The target was a DUF2188 domain-containing protein from Rhizobiaceae.

Target sequence: MQTQECLQLHFDVRSGRALLTYGDREYLLPEVYSTKEKAQTAAQHFAWEELGWKHRALDIRGASDVPVWLR

Starting nanobody, numbered sequentially along the chain: EVQLVESGGGLVQPGGSLRLSCAASGFSFEYYRMSWVRQAPGKGLEWVATIRSDGGTTDYVDSVQGRFTISRDNAKKSLYLQMNSLRAEDTAVYYCARIAAYLINTGRDVAKRGQGTLVTVSS

The two are predicted to dock like this:
Amino acid sequence: MQTQECLQLHFDVRSGRALLTYGDREYLLPEVYSTKEKAQTAAQHFAWEELGWKHRALDIRGASDVPVWLR
Amino acid sequence: EVQLVESGGGLVQPGGSLRLSCAASGFSFEYYRMSWVRQAPGKGLEWVATIRSDGGTTDYVDSVQGRFTISRDNAKKSLYLQMNSLRAEDTAVYYCARIAAYLINTGRDVAKRGQGTLVTVSS
């Protein structure tokens, strides 16, 4: 599978800001995160609740299963 | 489905107090900063206050600084606005609001607000 539809998270350790990319869309997450793991968890919940991942036919049972690739 | 339900509005005399509540459901409330915004009759939306997801940082529009206090209870998924020393110019519909993300390439926000609760301050 190519990564063009993958959730990719770019975390800036200096600012604590996180940019989530999905296809052509770039989402700046609204909080300042102290760690990349916290940003990844927030991205998973965002994708689950706002990007339709809770309705996918794949075996994704909760937000924590949403595949978000840290870059 | 994301839902935000405001309550606690009413009619109050100048100098009075009200406490607004917002019940959140359908999303992971504890991961998002939350805001109150208001719309006075015949005017546009005005930002009032924001609280970070952990409750540690708050910010207010100058006109309410020192009179209003934003707070949250993440266990109850609830947002609050304590309004003291109310003035006629505080008359507005108050909305609980969440910005989930900013879309960089369009300049738009992924945002939600409730139906609002009316506060009328009248002598």

Every structure and outcome here is a prediction, with no binding experiment behind it.

The first design carried R33L in CDR1, where the arginine had formed a salt bridge with target E31 and hydrogen bonds to P30 and E31. In summary, R33L was a predicted improvement, and it was kept. The leucine only grazed that loop, but binder R52 now lay against target E31 and V32, and binder Y32 hydrogen-bonded to target E49. The benefit may have come from letting these neighbours settle.

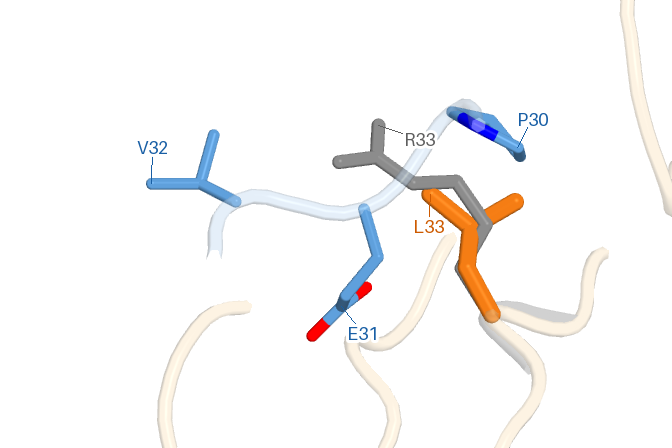
R33L beside target P30, E31 and V32, with the old side chain gray, the new one orange and target residues blue. The close-ups each come from a single predicted structure, whose polar contacts are dashed; the text follows the consensus of the predictions, so the two can differ.

L103W enlarged a CDR3 leucine that had rested on target Y27. The computed verdict against the best design so far was neutral, so leucine stayed. Tryptophan reached both R25 and Y27 on the target strand, while binder R52 lost a salt bridge to target E31. Extra bulk here apparently bought no net advantage.

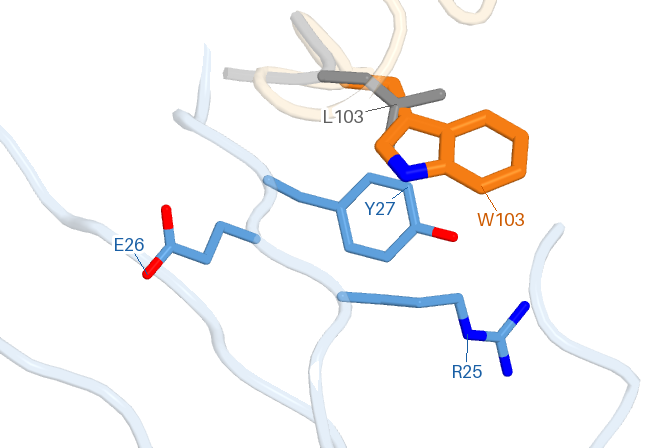
L103W beside target R25, E26 and Y27.

S28R replaced a CDR1 serine that had hydrogen-bonded to H45 and E49 on the target helix. With S28R applied, binding was expected to weaken, and the mutation was dropped. Arginine merely brushed H45, and the serine's hydrogen bonds disappeared. Although a positive charge might seem suited to E49, the long side chain probably could not reproduce the close fit of a small hydroxyl.

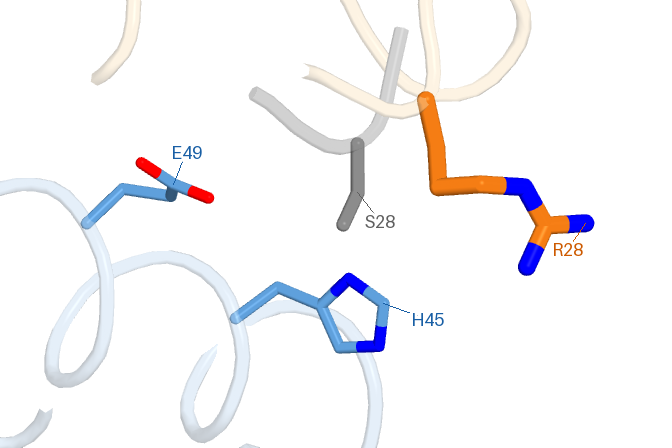
S28R beside target H45 and E49.

Y31W+S53D changed a CDR1 tyrosine lying against target T41 and H45, and a CDR2 serine hydrogen-bonded to target E31. Once the binder acquired both, the complex was predicted to be far less stable, and neither was kept. No reliable binding arrangement emerged. Aspartate may have repelled E31, or tryptophan may have crowded the helix, but their effects could not be separated.

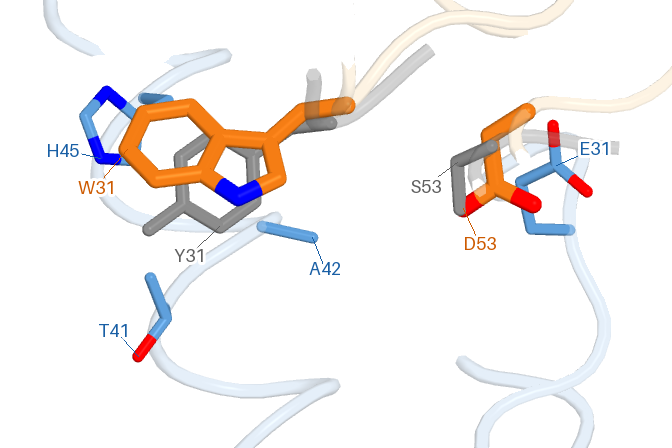
Y31W+S53D with target E31, T41, A42 and H45.

V110A shortened a CDR3 valine nestled among target Y27, F46 and E50. The prediction amounted to a large setback, so valine stayed. Alanine kept no consistent hold on the target, and binder I104 lost touch with target L19. The valine's branched side chain probably filled a space between strand and helix that a methyl group could not span.

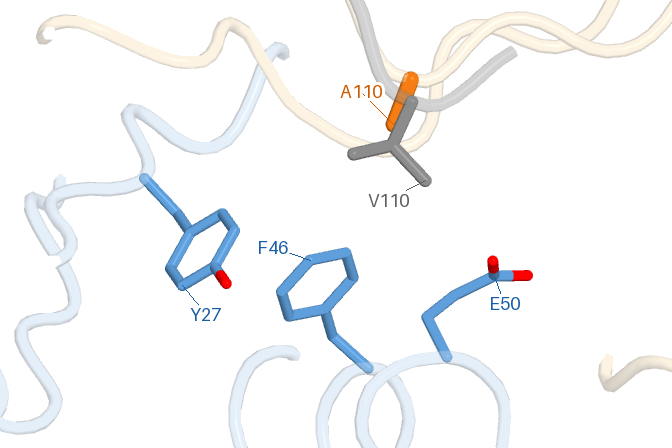
V110A beside target Y27, F46 and E50.

Y102F removed the hydroxyl from a CDR3 tyrosine that had touched target L28 and P30 and made a backbone-to-backbone hydrogen bond with L28. The modelled verdict was neutral, and tyrosine was retained. Phenylalanine preserved the backbone bond and the P30 contact, though not the packing against L28. The hydroxyl therefore seemed dispensable.

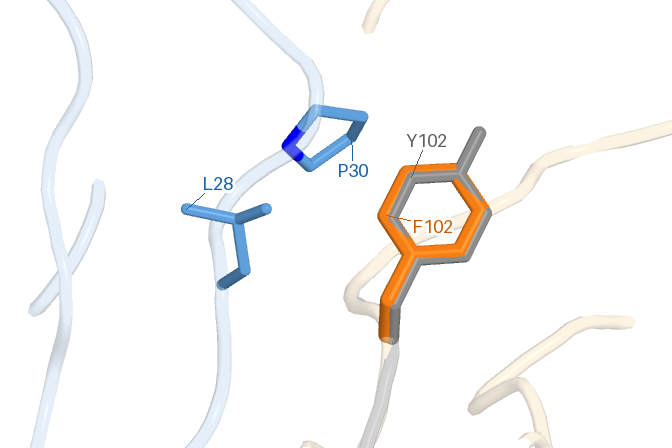
Y102F beside target L28 and P30.

I99A trimmed a CDR3 isoleucine that had scarcely reached target P30. With this mutation, binding was expected to remain about the same, and it was not adopted. Alanine was just as peripheral, while small contacts elsewhere came and went. This side chain probably contributed little to the interface, unlike binder V110, where the same substitution had been costly.

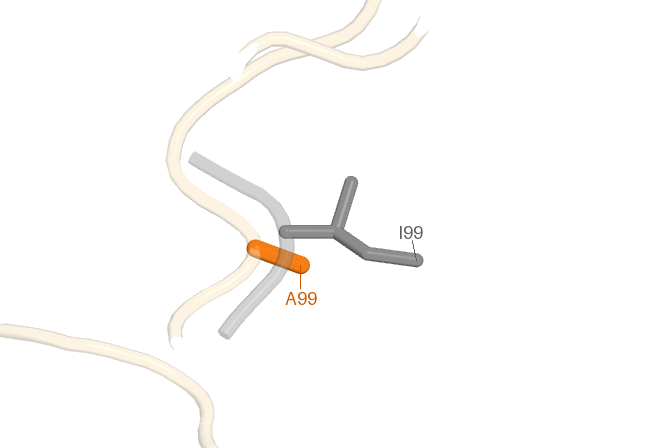
I99A, with no target residue near enough to be drawn.

Y102I put a branched aliphatic side chain in place of the tyrosine lying on target L28 and P30. The resulting complex was predicted to be about as stable as before, leaving the best design so far unchanged. Isoleucine gave up the side-chain packing but held the backbone hydrogen bond to L28. This suggested that the main chain mattered more here than the ring.

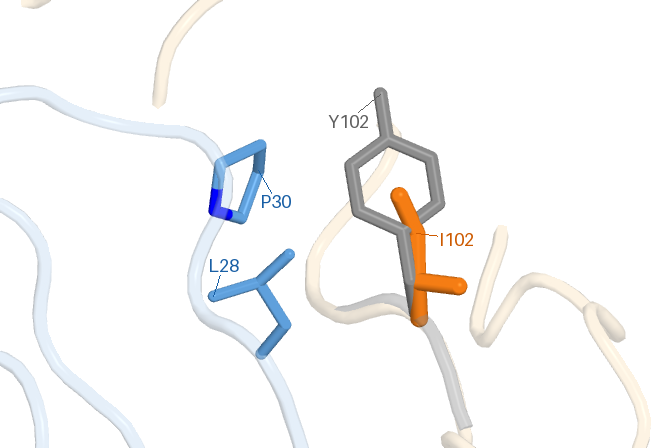
Y102I beside target L28 and P30.

A101V enlarged a CDR3 alanine tucked against target Y27 and F46. Overall, this was a severe predicted setback, and alanine stayed. The binder could no longer be placed on the target with confidence. A methyl group probably fitted closely against those aromatic rings, leaving no room for valine's branches, however well their hydrophobic character matched.

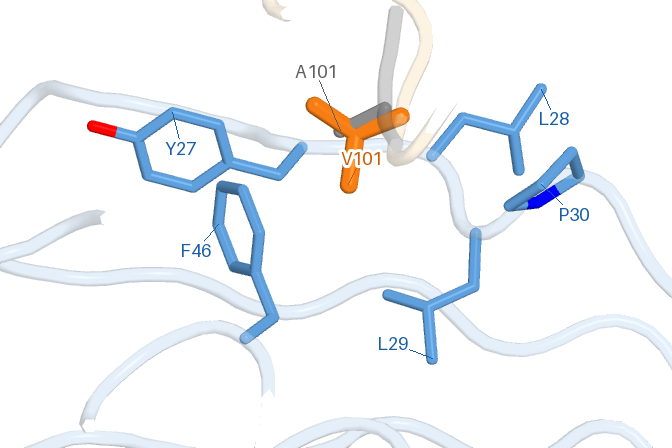
A101V with target Y27, L28, L29, P30 and F46.

A100S+V110F altered a CDR3 alanine touching target F46 and the valine touching target Y27, F46 and E50. The computed verdict was a loss, and the pair was discarded. Both new residues kept those partners, but binder S28 lost its hold on target H45. A hydroxyl beside F46 may have been unfavorable, or the larger ring may have shifted the binder along the helix.

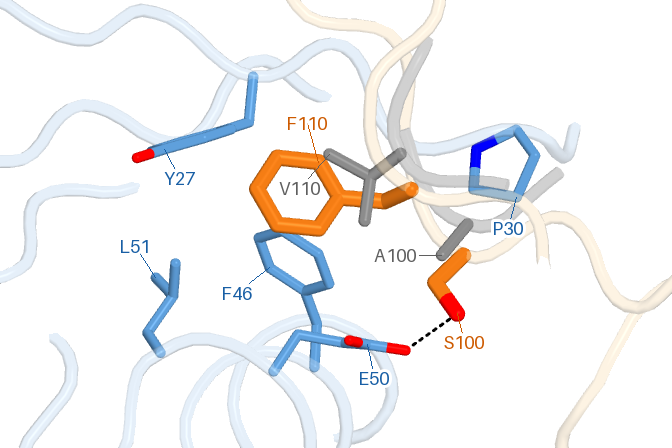
A100S+V110F with target Y27, P30, F46, E50 and L51.

A101P introduced proline at the alanine that sat against target Y27 and F46. With proline in place, binding was expected to weaken sharply, and it was rejected. There was no trustworthy model of the complex from which to read contacts. Like valine, proline may have overfilled the space, and its ring could also have distorted the backbone next to the hydrogen bond with target L28.

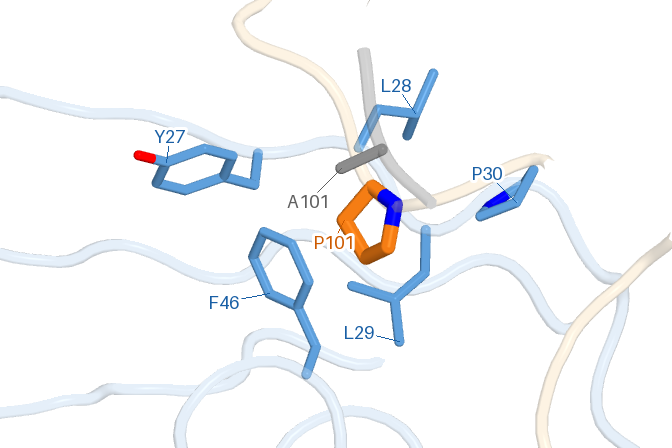
A101P with target Y27, L28, L29, P30 and F46.

Y31H placed a smaller, more polar ring where tyrosine had covered target T41 and H45. With histidine there, the complex was predicted to be less stable, so tyrosine stayed. Histidine touched and hydrogen-bonded to H45 but no longer reached T41, and binder R52 lost its salt bridge to target E31. The new hydrogen bond apparently did not make up for these losses.

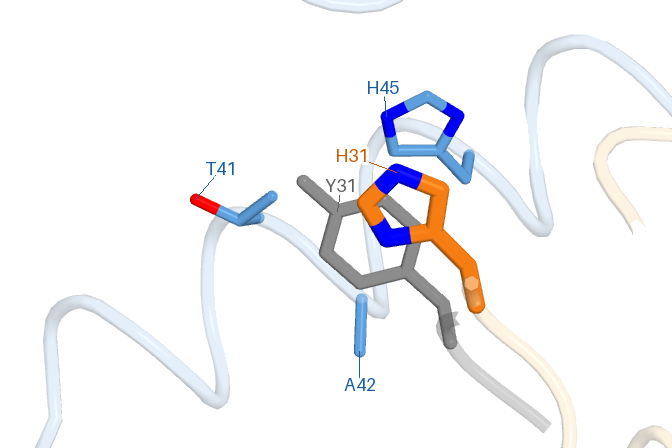
Y31H beside target T41, A42 and H45.

S53L+Y102N replaced the serine hydrogen-bonded to target E31 and the tyrosine resting on target L28 and P30. In sum, the pair was a predicted setback and was set aside. Both backbone hydrogen bonds survived, but leucine offered E31 packing in place of a side-chain hydrogen bond, and asparagine lost the tyrosine's packing. Since position 102 had tolerated other changes, the missing serine hydroxyl was a plausible cause, though neither mutation was tested alone.

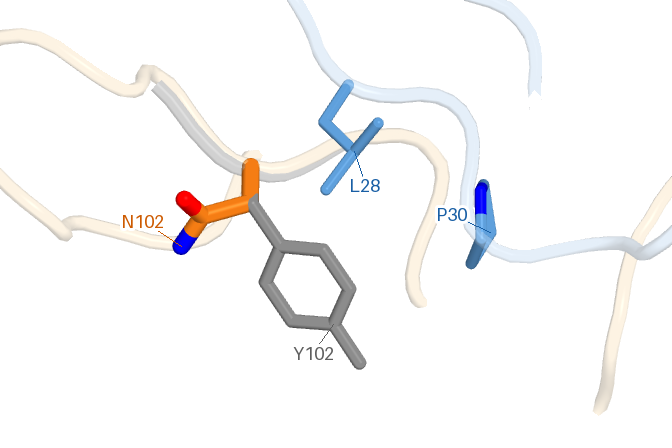
Y102N beside target L28 and P30.

S53R+I104A changed the same serine at target E31, along with a CDR3 isoleucine that had touched target L19, E26 and L28 and paired with the E26 backbone. The modelled verdict was a heavy loss, and neither was retained. The binder's position became too uncertain to assign contacts. Arginine may have been too long for the serine's site, while alanine may have left the strand pairing without hydrophobic support.

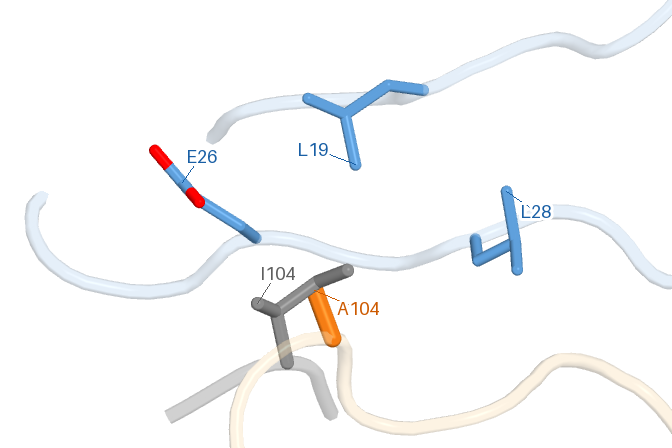
I104A beside target L19, E26 and L28.

R52T+R98G replaced a CDR2 arginine that had touched target V32 and formed a salt bridge with E31, and a CDR3 arginine salt-bridged to target E50. With both applied, binding was expected to strengthen, and they joined R33L in the best design so far. Threonine still touched E31, while glycine made no lasting contact. Binder Y32 switched its hydrogen bond from target E49 to E50, and binder A100 also met E50, although binder S28 let go of target H45. Exposed salt bridges often yield little because water competes for the charges, so shedding long side chains may have allowed a better fit. Neither mutation could be credited alone.

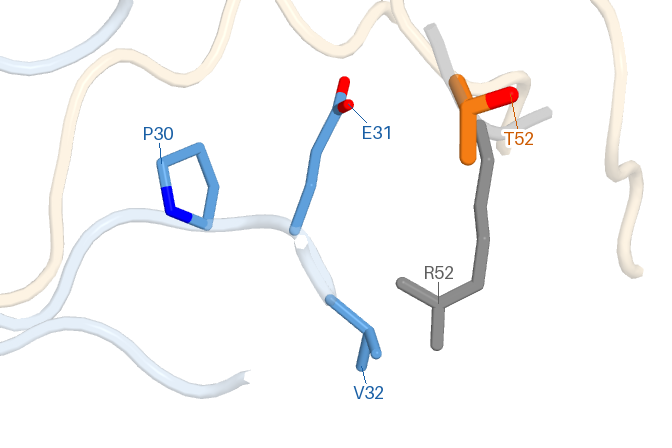
R52T beside target P30, E31 and V32.

Y32L+I104P changed the CDR1 tyrosine now hydrogen-bonded to target E50 and the isoleucine paired with the backbone of target E26. Once the binder carried both, the complex was predicted to be much less stable, and both were dropped. No dependable bound structure was obtained. Leucine lacks tyrosine's hydroxyl and proline lacks a backbone amide hydrogen, so either could have broken a hydrogen bond.

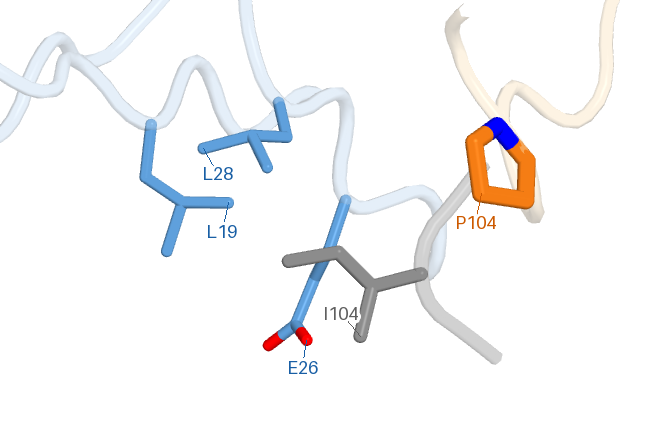
I104P, laid onto the earlier design's pose, beside target L19, E26 and L28.

L103D put a negative charge where leucine had leaned on target Y27. The result was a predicted improvement, and it was kept. Aspartate still touched Y27, and binder N105 gained a hydrogen bond to the backbone of target E26, while binder Y102 lost its packing on target L28 and P30. Given the neutral result with tryptophan, this position seemed not to need hydrophobic bulk. Aspartate may have suited the nearby positive charge of target R25, although no salt bridge appeared.

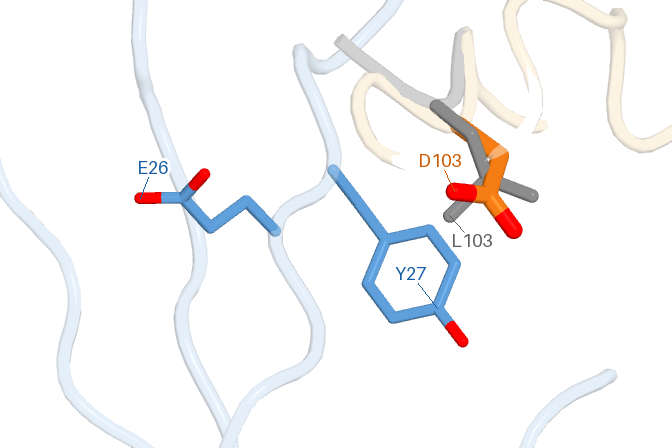
L103D beside target E26 and Y27.

The best design overall carried R33L+R52T+R98G+L103D and was predicted to bind far better than the starting nanobody.

Final sequence: EVQLVESGGGLVQPGGSLRLSCAASGFSFEYYLMSWVRQAPGKGLEWVATITSDGGTTDYVDSVQGRFTISRDNAKKSLYLQMNSLRAEDTAVYYCAGIAAYDINTGRDVAKRGQGTLVTVSS

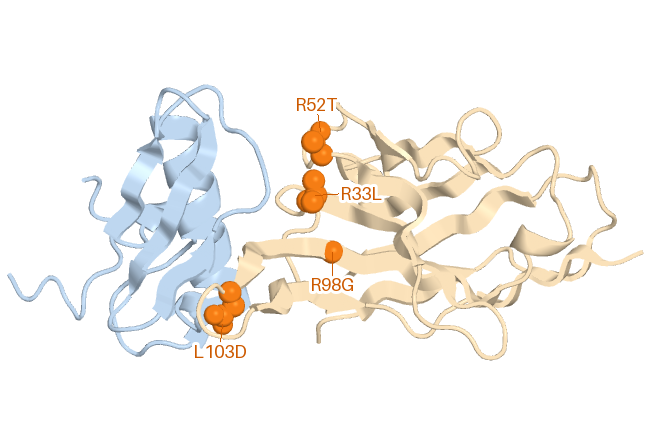
The whole final complex, with the target pale blue, the binder pale orange and side chains that differ from the start as orange spheres.

The predictions favored a binder whose CDR3 paired with the target strand, using the backbone at positions 102 and 104 to meet target L28 and E26. Against target Y27 and F46, they favored closely sized nonpolar side chains: alanine at 101 and valine at 110, with A100 alongside. Position 102 accepted tyrosine, phenylalanine or isoleucine, and 103 did best with aspartate. Along the target helix, the preferred binder had a small hydroxyl at 28 and tyrosines at 31 and 32. At target E31, it had a hydrogen-bonding serine at 53, flanked by uncharged L33 and T52.

The changes to avoid were valine or proline at 101, alanine at 110, arginine at 28 and histidine at 31. Replacing binder S53 or I104 also looked risky, though that evidence came only from paired mutations. Despite the target's glutamates, the predictions favored giving up the arginine at 33 and, together, those at 52 and 98, suggesting that close fit mattered more on this surface than salt bridges.